Worked problems on a nanobody interface: a DUF2283 domain protein as target

The target's only tryptophan lies in the patch this binder covers, on a strand, with aspartates close by in the same site. The target is a DUF2283 domain-containing protein from Actinomycetota, and the sequence shown may be one domain of it.

Target sequence: MPDDYEIAVDFMDMTNDRHLWARAADARPGLELSIGRHVVVGDEDADPKVARIVAIDADGNVELEVLPGSVESHSDLLAPA

The binder is a nanobody, a single antibody domain that makes most of its contacts through three loops, CDR1, CDR2 and CDR3.

Starting binder sequence: QVQLQESGGGLVQAGGSLRLSCAASGSSISNKNVGWYRQAPGKEREFVAGIFSGGDTNYADSVKGRFTISRDNAKNTVYLQMNSLKPEDTAVYYCAVITLEYDSSLLRYIRDYDYWGQGTQVTVSS

In silico complex, binder last:
């Protein structure tokens, strides 16, 4: 998992309301997932984005709302490590 | 069901520009996710640019600042404006339309089908 993002996503799966689902296996090992937390999402090719965890299912898969704009523009939403 | 036809490829000198078109028929793509991908000989296909159903865009780091994806809903067409072309941009460029379907078992939208064009060759000479 590159240092540029915490959860791997395919942005081409994004719904009209800017939602994505990611599997628990696509998250960086050891990342705590909780509803309301902002995380950095991306893939190897595309610029990363900030997303908010809006749901977690029984298998640990997460629903993400992808925020428009750059990671830097949302840096105040990200937790310090 | 969507049919896609790419056009606008060709041979161009380094530093030049090309505009690729992805014309869709059979269904509207105005609220669909549309991406441009490329594949050079001996390499895996890679993402270039996407325009999403909500209107946002994203770019591969290697093309950011040089390429612009746009959509003309009246013509049911997506474009890739490629400026400041480099020899490493040489590839077959494909457009893809991604459809989503609500899955009542999972209670979420999932990827349904990928529609792909046949590709258009872009060759950038040094």

Numbering runs straight along each chain as shown, not by an antibody scheme. The tryptophan is target Trp21. In the starting model, binder Arg108 in CDR3 packs against it and forms a salt bridge with target Asp57. Nearby, binder Arg111 pairs with target Asp10 and Asp13. CDR1 and CDR2 cover target Phe11, Met12 and Met14, and binder Asp56 pairs with target Arg18. Everything here is computed, not measured: the complexes are predicted structures, and each verdict on binding comes from how those predicted interfaces score.

Each problem changes the best design so far, which at first is the starting binder.

Problem: Does Asn33Met + Phe52Tyr strengthen how the binder is predicted to hold onto the target?

Solution: No, predicted binding gets much weaker, and the best design so far stays as it was. In CDR1, the Asn33 side chain hydrogen-bonds to the backbone of target Met12 and Met14. In CDR2, Phe52 packs against target Phe11, Met12 and Met14. The model cannot place the double mutant reliably, so its new contacts are unknown. Methionine cannot replace asparagine's hydrogen bonds, which may be part of the loss, but this design alone cannot divide the blame.

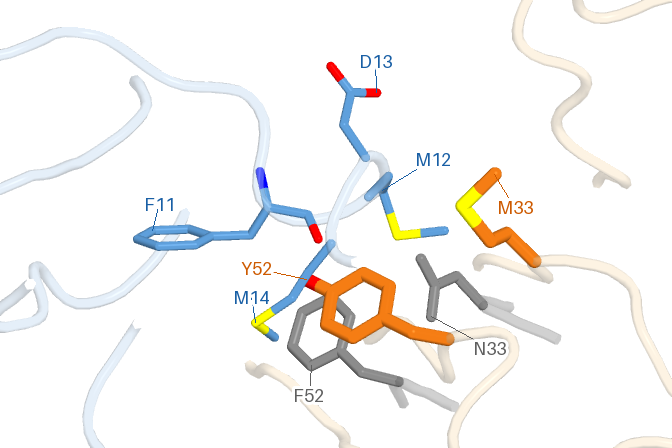
Close-up of Asn33Met and Phe52Tyr with target Phe11, Met12, Asp13 and Met14; the old side chains are gray, the new ones orange and the target's residues blue. The close-ups each come from a single predicted structure, whose polar contacts are dashed; the text goes by what most predictions agree on, which may be fewer bonds.

Problem: Say we engineer Asp56Ser into the binder. Gain, loss, or no real change in predicted binding?

Solution: A large predicted loss, so the mutation is not kept. Asp56, in CDR2, forms a salt bridge with target Arg18. Serine is polar but uncharged, so it cannot form that pair. Losing the negative charge opposite an arginine is the likely reason, though the variant's own pose is too uncertain to show what serine does instead.

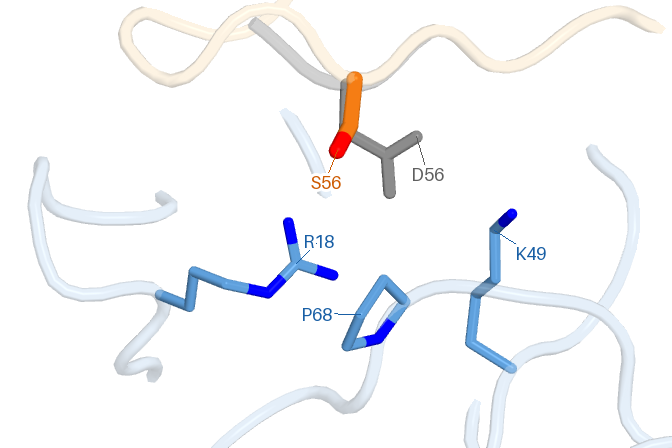
Close-up of Asp56Ser, the variant laid onto the earlier design's pose, with target Arg18, Lys49 and Pro68.

Problem: After the Phe52Tyr mutation, does predicted binding to the target go down?

Solution: No, it goes up instead, and this becomes the best design so far. Tyr52 packs against the same three target residues as Phe52 did: Phe11, Met12 and Met14. Tyrosine keeps the aromatic ring and adds a polar hydroxyl, which may suit this spot, but the contacts do not show why it helps. Two framework contacts with target Asp45, made by Ala60 and Asp61, even disappear. Because Phe52Tyr does well alone, the failure of the earlier pair points to Asn33Met.

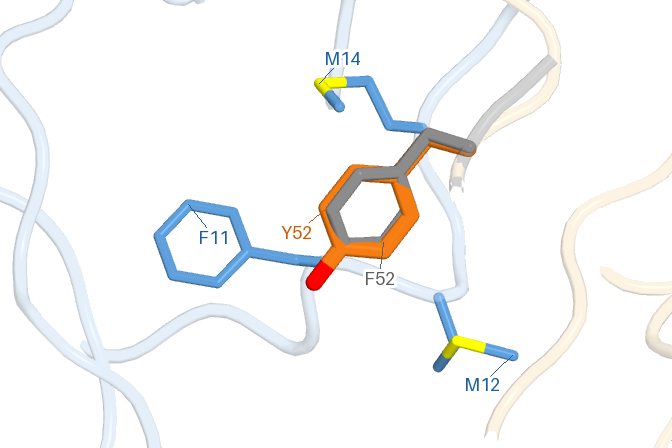
Close-up of Phe52Tyr with target Phe11, Met12 and Met14.

Problem: Is predicted binding to the target preserved, improved, or reduced following Asn33Val?

Solution: Strongly reduced, so Asn33 stays. This CDR1 side chain hydrogen-bonds to the backbone of target Met12 and Met14 and also packs on Met12. Valine is smaller and purely greasy, and the model finds no dependable position for the variant. The likely cause is the loss of those hydrogen bonds, which would fit the methionine result as well.

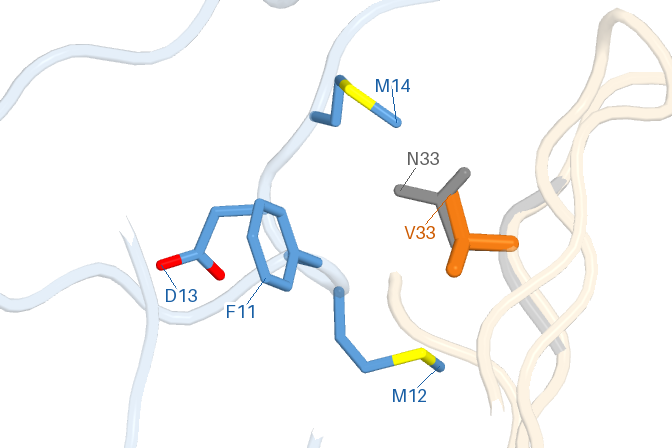
Close-up of Asn33Val, the variant laid onto the earlier design's pose, with target Phe11, Met12, Asp13 and Met14.

Problem: Is Gly54Ser + Tyr109His an upgrade over the best design so far for predicted binding?

Solution: Yes, it's a predicted upgrade, and both mutations are carried forward. In CDR2, Gly54 hardly reaches target Asn16, while Ser54 packs against it. In CDR3, His109 rests on target Thr15 just as Tyr109 did. Elsewhere, binder Asn58 gives up its packing on target Lys49. The new polar contact at Asn16 may help, but the two mutations arrive together, so neither can claim the gain.

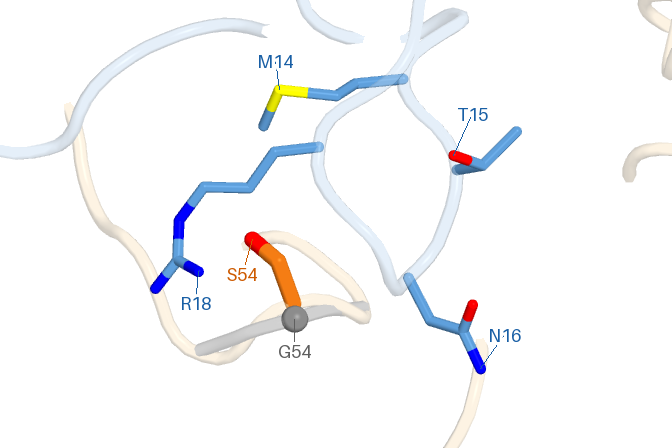
Close-up of Gly54Ser with target Met14, Thr15, Asn16 and Arg18.

Problem: Does Ala96Val + Arg108Asp strengthen the binder's predicted hold on the target?

Solution: No, predicted binding becomes far weaker, and the pair is dropped. Both positions are in CDR3. Ala96 only grazes target Met12, whereas Arg108 packs on Trp21 and forms a salt bridge with target Asp57. Aspartate reverses the charge at 108, so attraction to Asp57 would probably turn into repulsion. The new pose is unreliable, and Ala96Val may share in the loss.

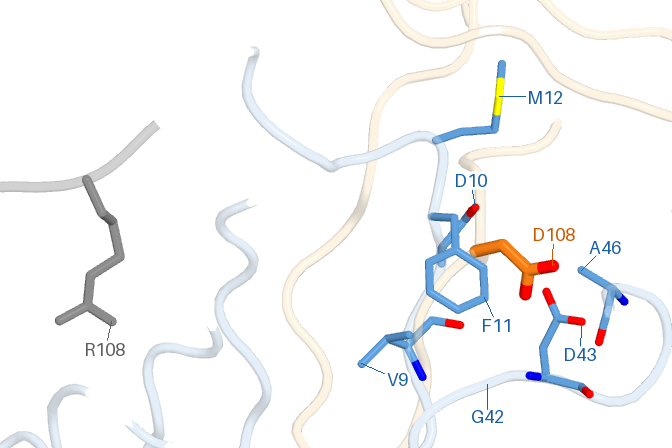
Close-up of Arg108Asp, the variant laid onto the earlier design's pose, with nearby target residues including Asp10, Phe11, Met12 and Asp43.

Problem: Say we engineer Val34Pro + Asn58Asp into the binder. Gain, loss, or no real change in predicted binding?

Solution: A large predicted loss; the best design so far stands. Val34, in CDR1, lies at the edge of target Met12. Asn58, in CDR2, uses its side chain to hydrogen-bond to the backbone of target Asp47, and packs on that residue. Aspartate puts a negative charge there in place of a neutral amide, which may cost the hydrogen bond. No trustworthy pose confirms this, and proline at 34 could be just as harmful.

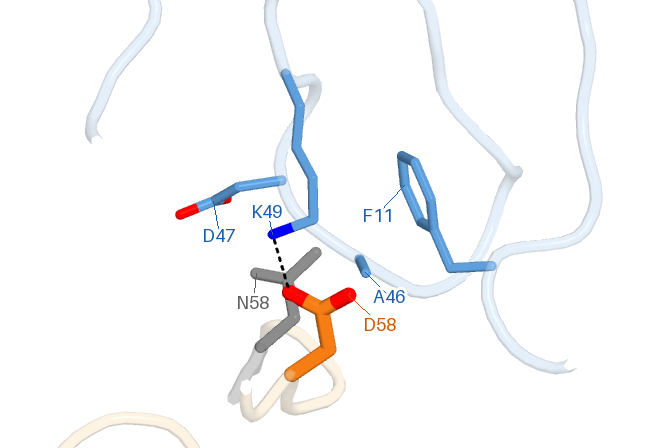
Close-up of Asn58Asp with target Phe11, Ala46, Asp47 and Lys49.

Problem: After Val34Ile + Tyr59Met, does predicted binding to the target go down?

Solution: Yes, it goes down sharply, and neither mutation is kept. Yet the modelled contacts hardly move. Ile34 still just grazes target Met12, and residue 59, in CDR2, still shares a backbone-to-backbone hydrogen bond with target Asp47. That bond does not depend on the side chain, so its survival is no surprise. The contacts do not explain the drop, and the pair leaves open which mutation matters more.

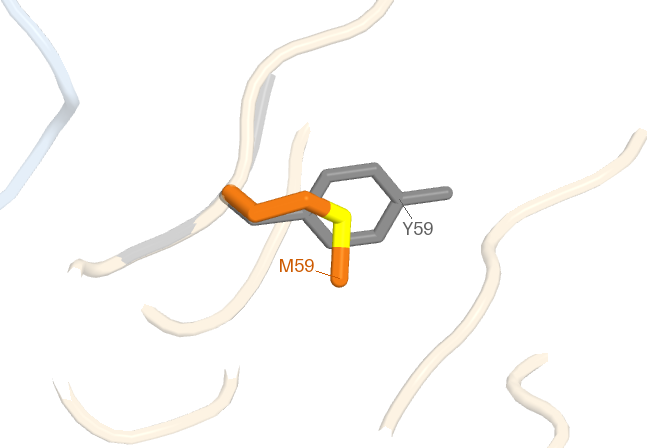
Close-up of Tyr59Met, where no target residue is close enough to be drawn.

Problem: Is predicted binding preserved, improved, or reduced following Ser54Asn + Asn58Asp?

Solution: Greatly reduced, so both CDR2 mutations are discarded. Asn54 still packs on target Asn16. Asp58 gains a salt bridge with target Lys49, but it loses the hydrogen bond to the backbone of Asp47 and now sits near that residue's like charge. Binder Ser53, Asp56 and Tyr59 each lose a contact too. The missing hydrogen bond at 58 is a plausible cause, though the mutation at 54 is not cleared.

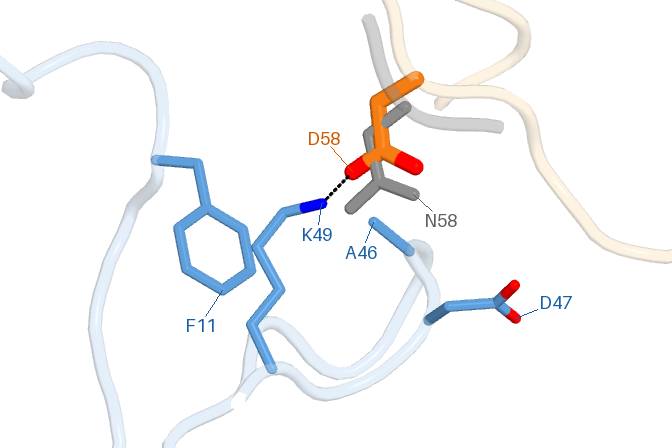
Close-up of Asn58Asp with target Phe11, Ala46, Asp47 and Lys49.

Problem: Is Leu100Asn + Arg108Tyr an upgrade over the best design so far for predicted binding?

Solution: No, it's a steep predicted downgrade, and it goes no further. In CDR3, Leu100 packs on target Asp13 and Thr15, while Arg108 covers Trp21 and pairs with Asp57. Tyrosine could in principle stack on a tryptophan, but it has no positive charge to offer Asp57. That loss may weigh heavily, as it could for aspartate at the same position. The pose is too doubtful to separate this from the effect of Leu100Asn.

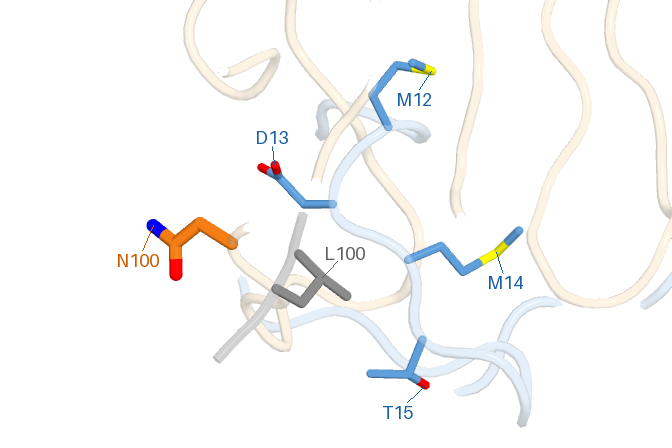
Close-up of Leu100Asn, the variant laid onto the earlier design's pose, with target Met12, Asp13, Met14 and Thr15.

Problem: Does Gly35Glu + Ile98Val strengthen how the binder is predicted to hold the target?

Solution: No, predicted binding is much weaker, and the best design so far is unchanged. Gly35, in CDR1, barely meets target Met12; Ile98, in CDR3, packs on it. Glutamate brings bulk and a negative charge to a site that already holds target Asp10 and Asp13, which may be unwelcome. Valine is only a slightly smaller greasy side chain. Without a dependable pose, the shares of the two remain unknown.

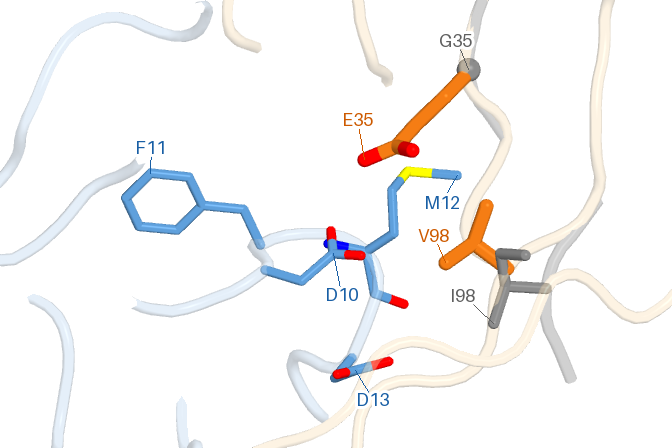
Close-up of Gly35Glu and Ile98Val, the variant laid onto the earlier design's pose, with target Asp10, Phe11, Met12 and Asp13.

Problem: Say we engineer Ile98Asn + His109Tyr into the binder. Gain, loss, or no real change in predicted binding?

Solution: A predicted loss, clear but not among the large ones, so Ile98 and His109 remain. Both new CDR3 side chains keep their neighbours: Asn98 still packs on target Met12, and Tyr109 still packs on Thr15. At target Asp45, binder Phe47 loses a backbone hydrogen bond while Asp61 gains one. These contacts give no clear reason for the decline, and either mutation could be behind it.

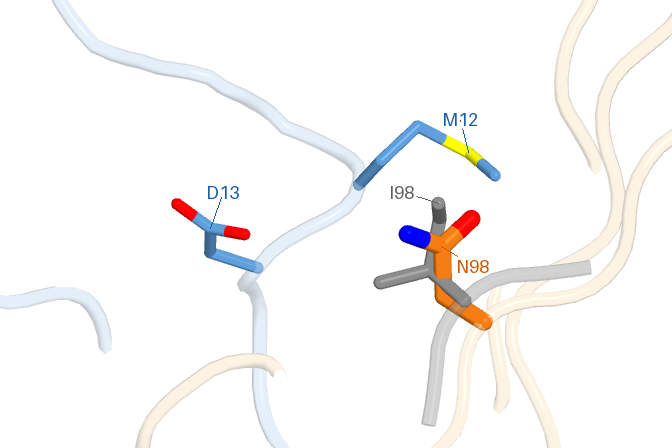
Close-up of Ile98Asn with target Met12 and Asp13.

Problem: After Tyr52Phe + Ser54Gly, does predicted binding to the target go down?

Solution: Yes, it goes down a great deal, so Tyr52 and Ser54 stay. Both mutations restore the starting residues in CDR2. Phe52 still packs on target Phe11, Met12 and Met14, but Gly54 no longer packs on Asn16, and binder Asn58 loses its packing on Asp47. Losing the tyrosine hydroxyl and the serine contact may both count. The result agrees with the earlier gain from Phe52Tyr, but does not isolate position 54.

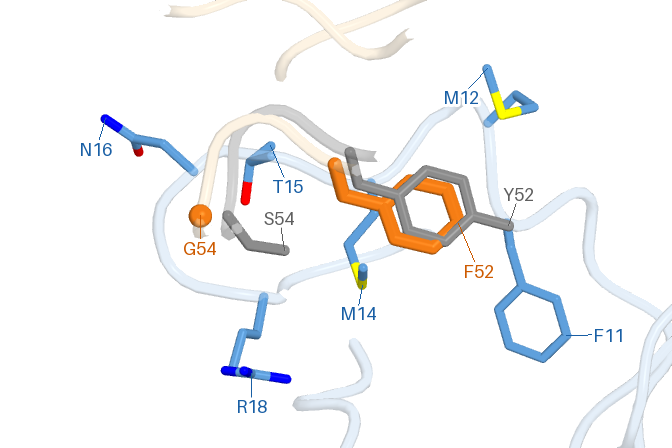
Close-up of Tyr52Phe and Ser54Gly with target Phe11, Met12, Met14, Thr15, Asn16 and Arg18.

Problem: Is predicted binding preserved, improved, or reduced following Asp56Glu + Leu100Asn?

Solution: Heavily reduced, and the pair is set aside, although it gains several polar contacts. Glu56 pairs with target Arg18 and Lys49 and hydrogen-bonds to the backbone of Gly69. Asn100 hydrogen-bonds to the backbone of Asp13, but the packing of Leu100 on Asp13 and Thr15 is gone. Binder Phe47 also loses its backbone hydrogen bond to Asp45. Swapping a greasy side chain for a polar one at 100 may be costly, but the longer acid at 56 could also contribute.

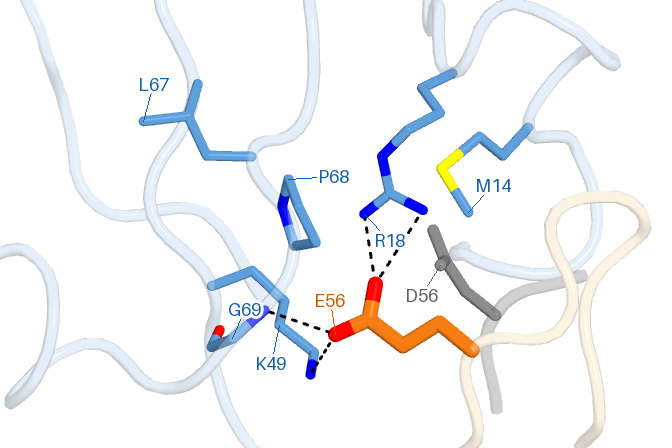
Close-up of Asp56Glu with target Met14, Arg18, Lys49, Leu67, Pro68 and Gly69.

Problem: Is Ser54Gly + Asn58Lys an upgrade over the best design so far for predicted binding?

Solution: No, it's a severe predicted downgrade, and it is not adopted. Lys58 forms salt bridges with target Asp10 and Asp43 and packs on Met12, Asp43, Asp45 and Ala46. In exchange, the hydrogen bond from Asn58 to the backbone of Asp47 vanishes, Gly54 has no lasting contact, and binder Phe47 lets go of Ala46 and Asp45. New salt bridges do not seem to repay those losses, whichever mutation starts them.

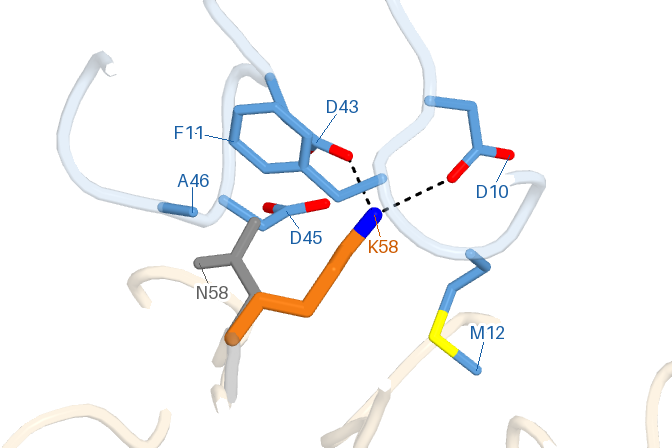
Close-up of Asn58Lys, the old binder laid onto the new pose, with target Asp10, Phe11, Met12, Asp43, Asp45 and Ala46.

Problem: Does Ile98Arg + Glu101Arg strengthen the binder's predicted grip on the target?

Solution: Yes, predicted binding gets stronger, and this becomes the best design so far. In CDR3, Ile98 packs on target Met12. Arg98 keeps that contact, adds packing on Asp13, and forms salt bridges with Asp10 and Asp13. Position 101 has no steady target contact before or after. A positive charge facing two aspartates is a likely source of the gain, but Arg101 was not separated from Arg98 and may also play a part.

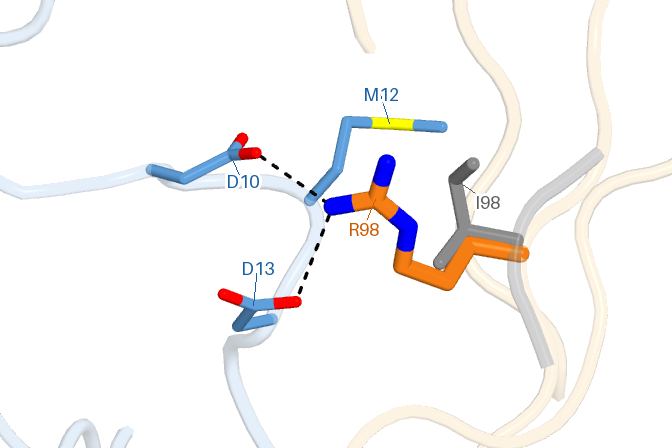
Close-up of Ile98Arg with target Asp10, Met12 and Asp13.

The overall best is this design, which carries Phe52Tyr + Gly54Ser + Tyr109His + Ile98Arg + Glu101Arg. It is predicted to bind far better than the starting binder, and its modelled interface is held with moderate confidence.

Final binder sequence: QVQLQESGGGLVQAGGSLRLSCAASGSSISNKNVGWYRQAPGKEREFVAGIYSSGDTNYADSVKGRFTISRDNAKNTVYLQMNSLKPEDTAVYYCAVRTLRYDSSLLRHIRDYDYWGQGTQVTVSS

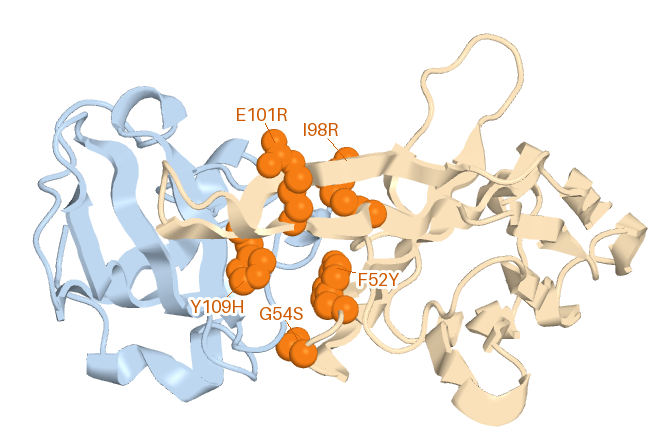
The whole final complex, with the target pale blue, the binder pale orange, and the side chains that differ from the start as orange spheres.

What does this target want from a binder? The predictions favor positive charge in CDR3 where the target is acidic. Arg108 serves Trp21 and Asp57, and both replacements there fail badly, though each has a companion mutation. Arg98 serves Asp10 and Asp13, where valine and asparagine do not help in their own pairs. Arg111 and Lys64 also form salt bridges with aspartates, but neither is ever varied.

In CDR1, position 33 calls for asparagine, whose side chain reaches the backbone of Met12 and Met14; greasy substitutes are predicted to fail. In CDR2, position 52 favors tyrosine over phenylalanine against Phe11, Met12 and Met14. Position 56 needs a negative charge for Arg18: serine fails alone, while glutamate remains unresolved. Position 58 appears to want neutral asparagine for the backbone of Asp47, since aspartate and lysine both fail, always in company. Serine at 54 looks favorable beside Asn16, again without an isolated test.

The predictions also favor keeping Leu100 greasy and leaving Val34, Gly35 and Tyr59 alone, with the same caution about paired mutations. Above all, avoid trading an established hydrogen bond or salt bridge for new charges elsewhere: several such designs gain contacts and are still predicted to bind much less well.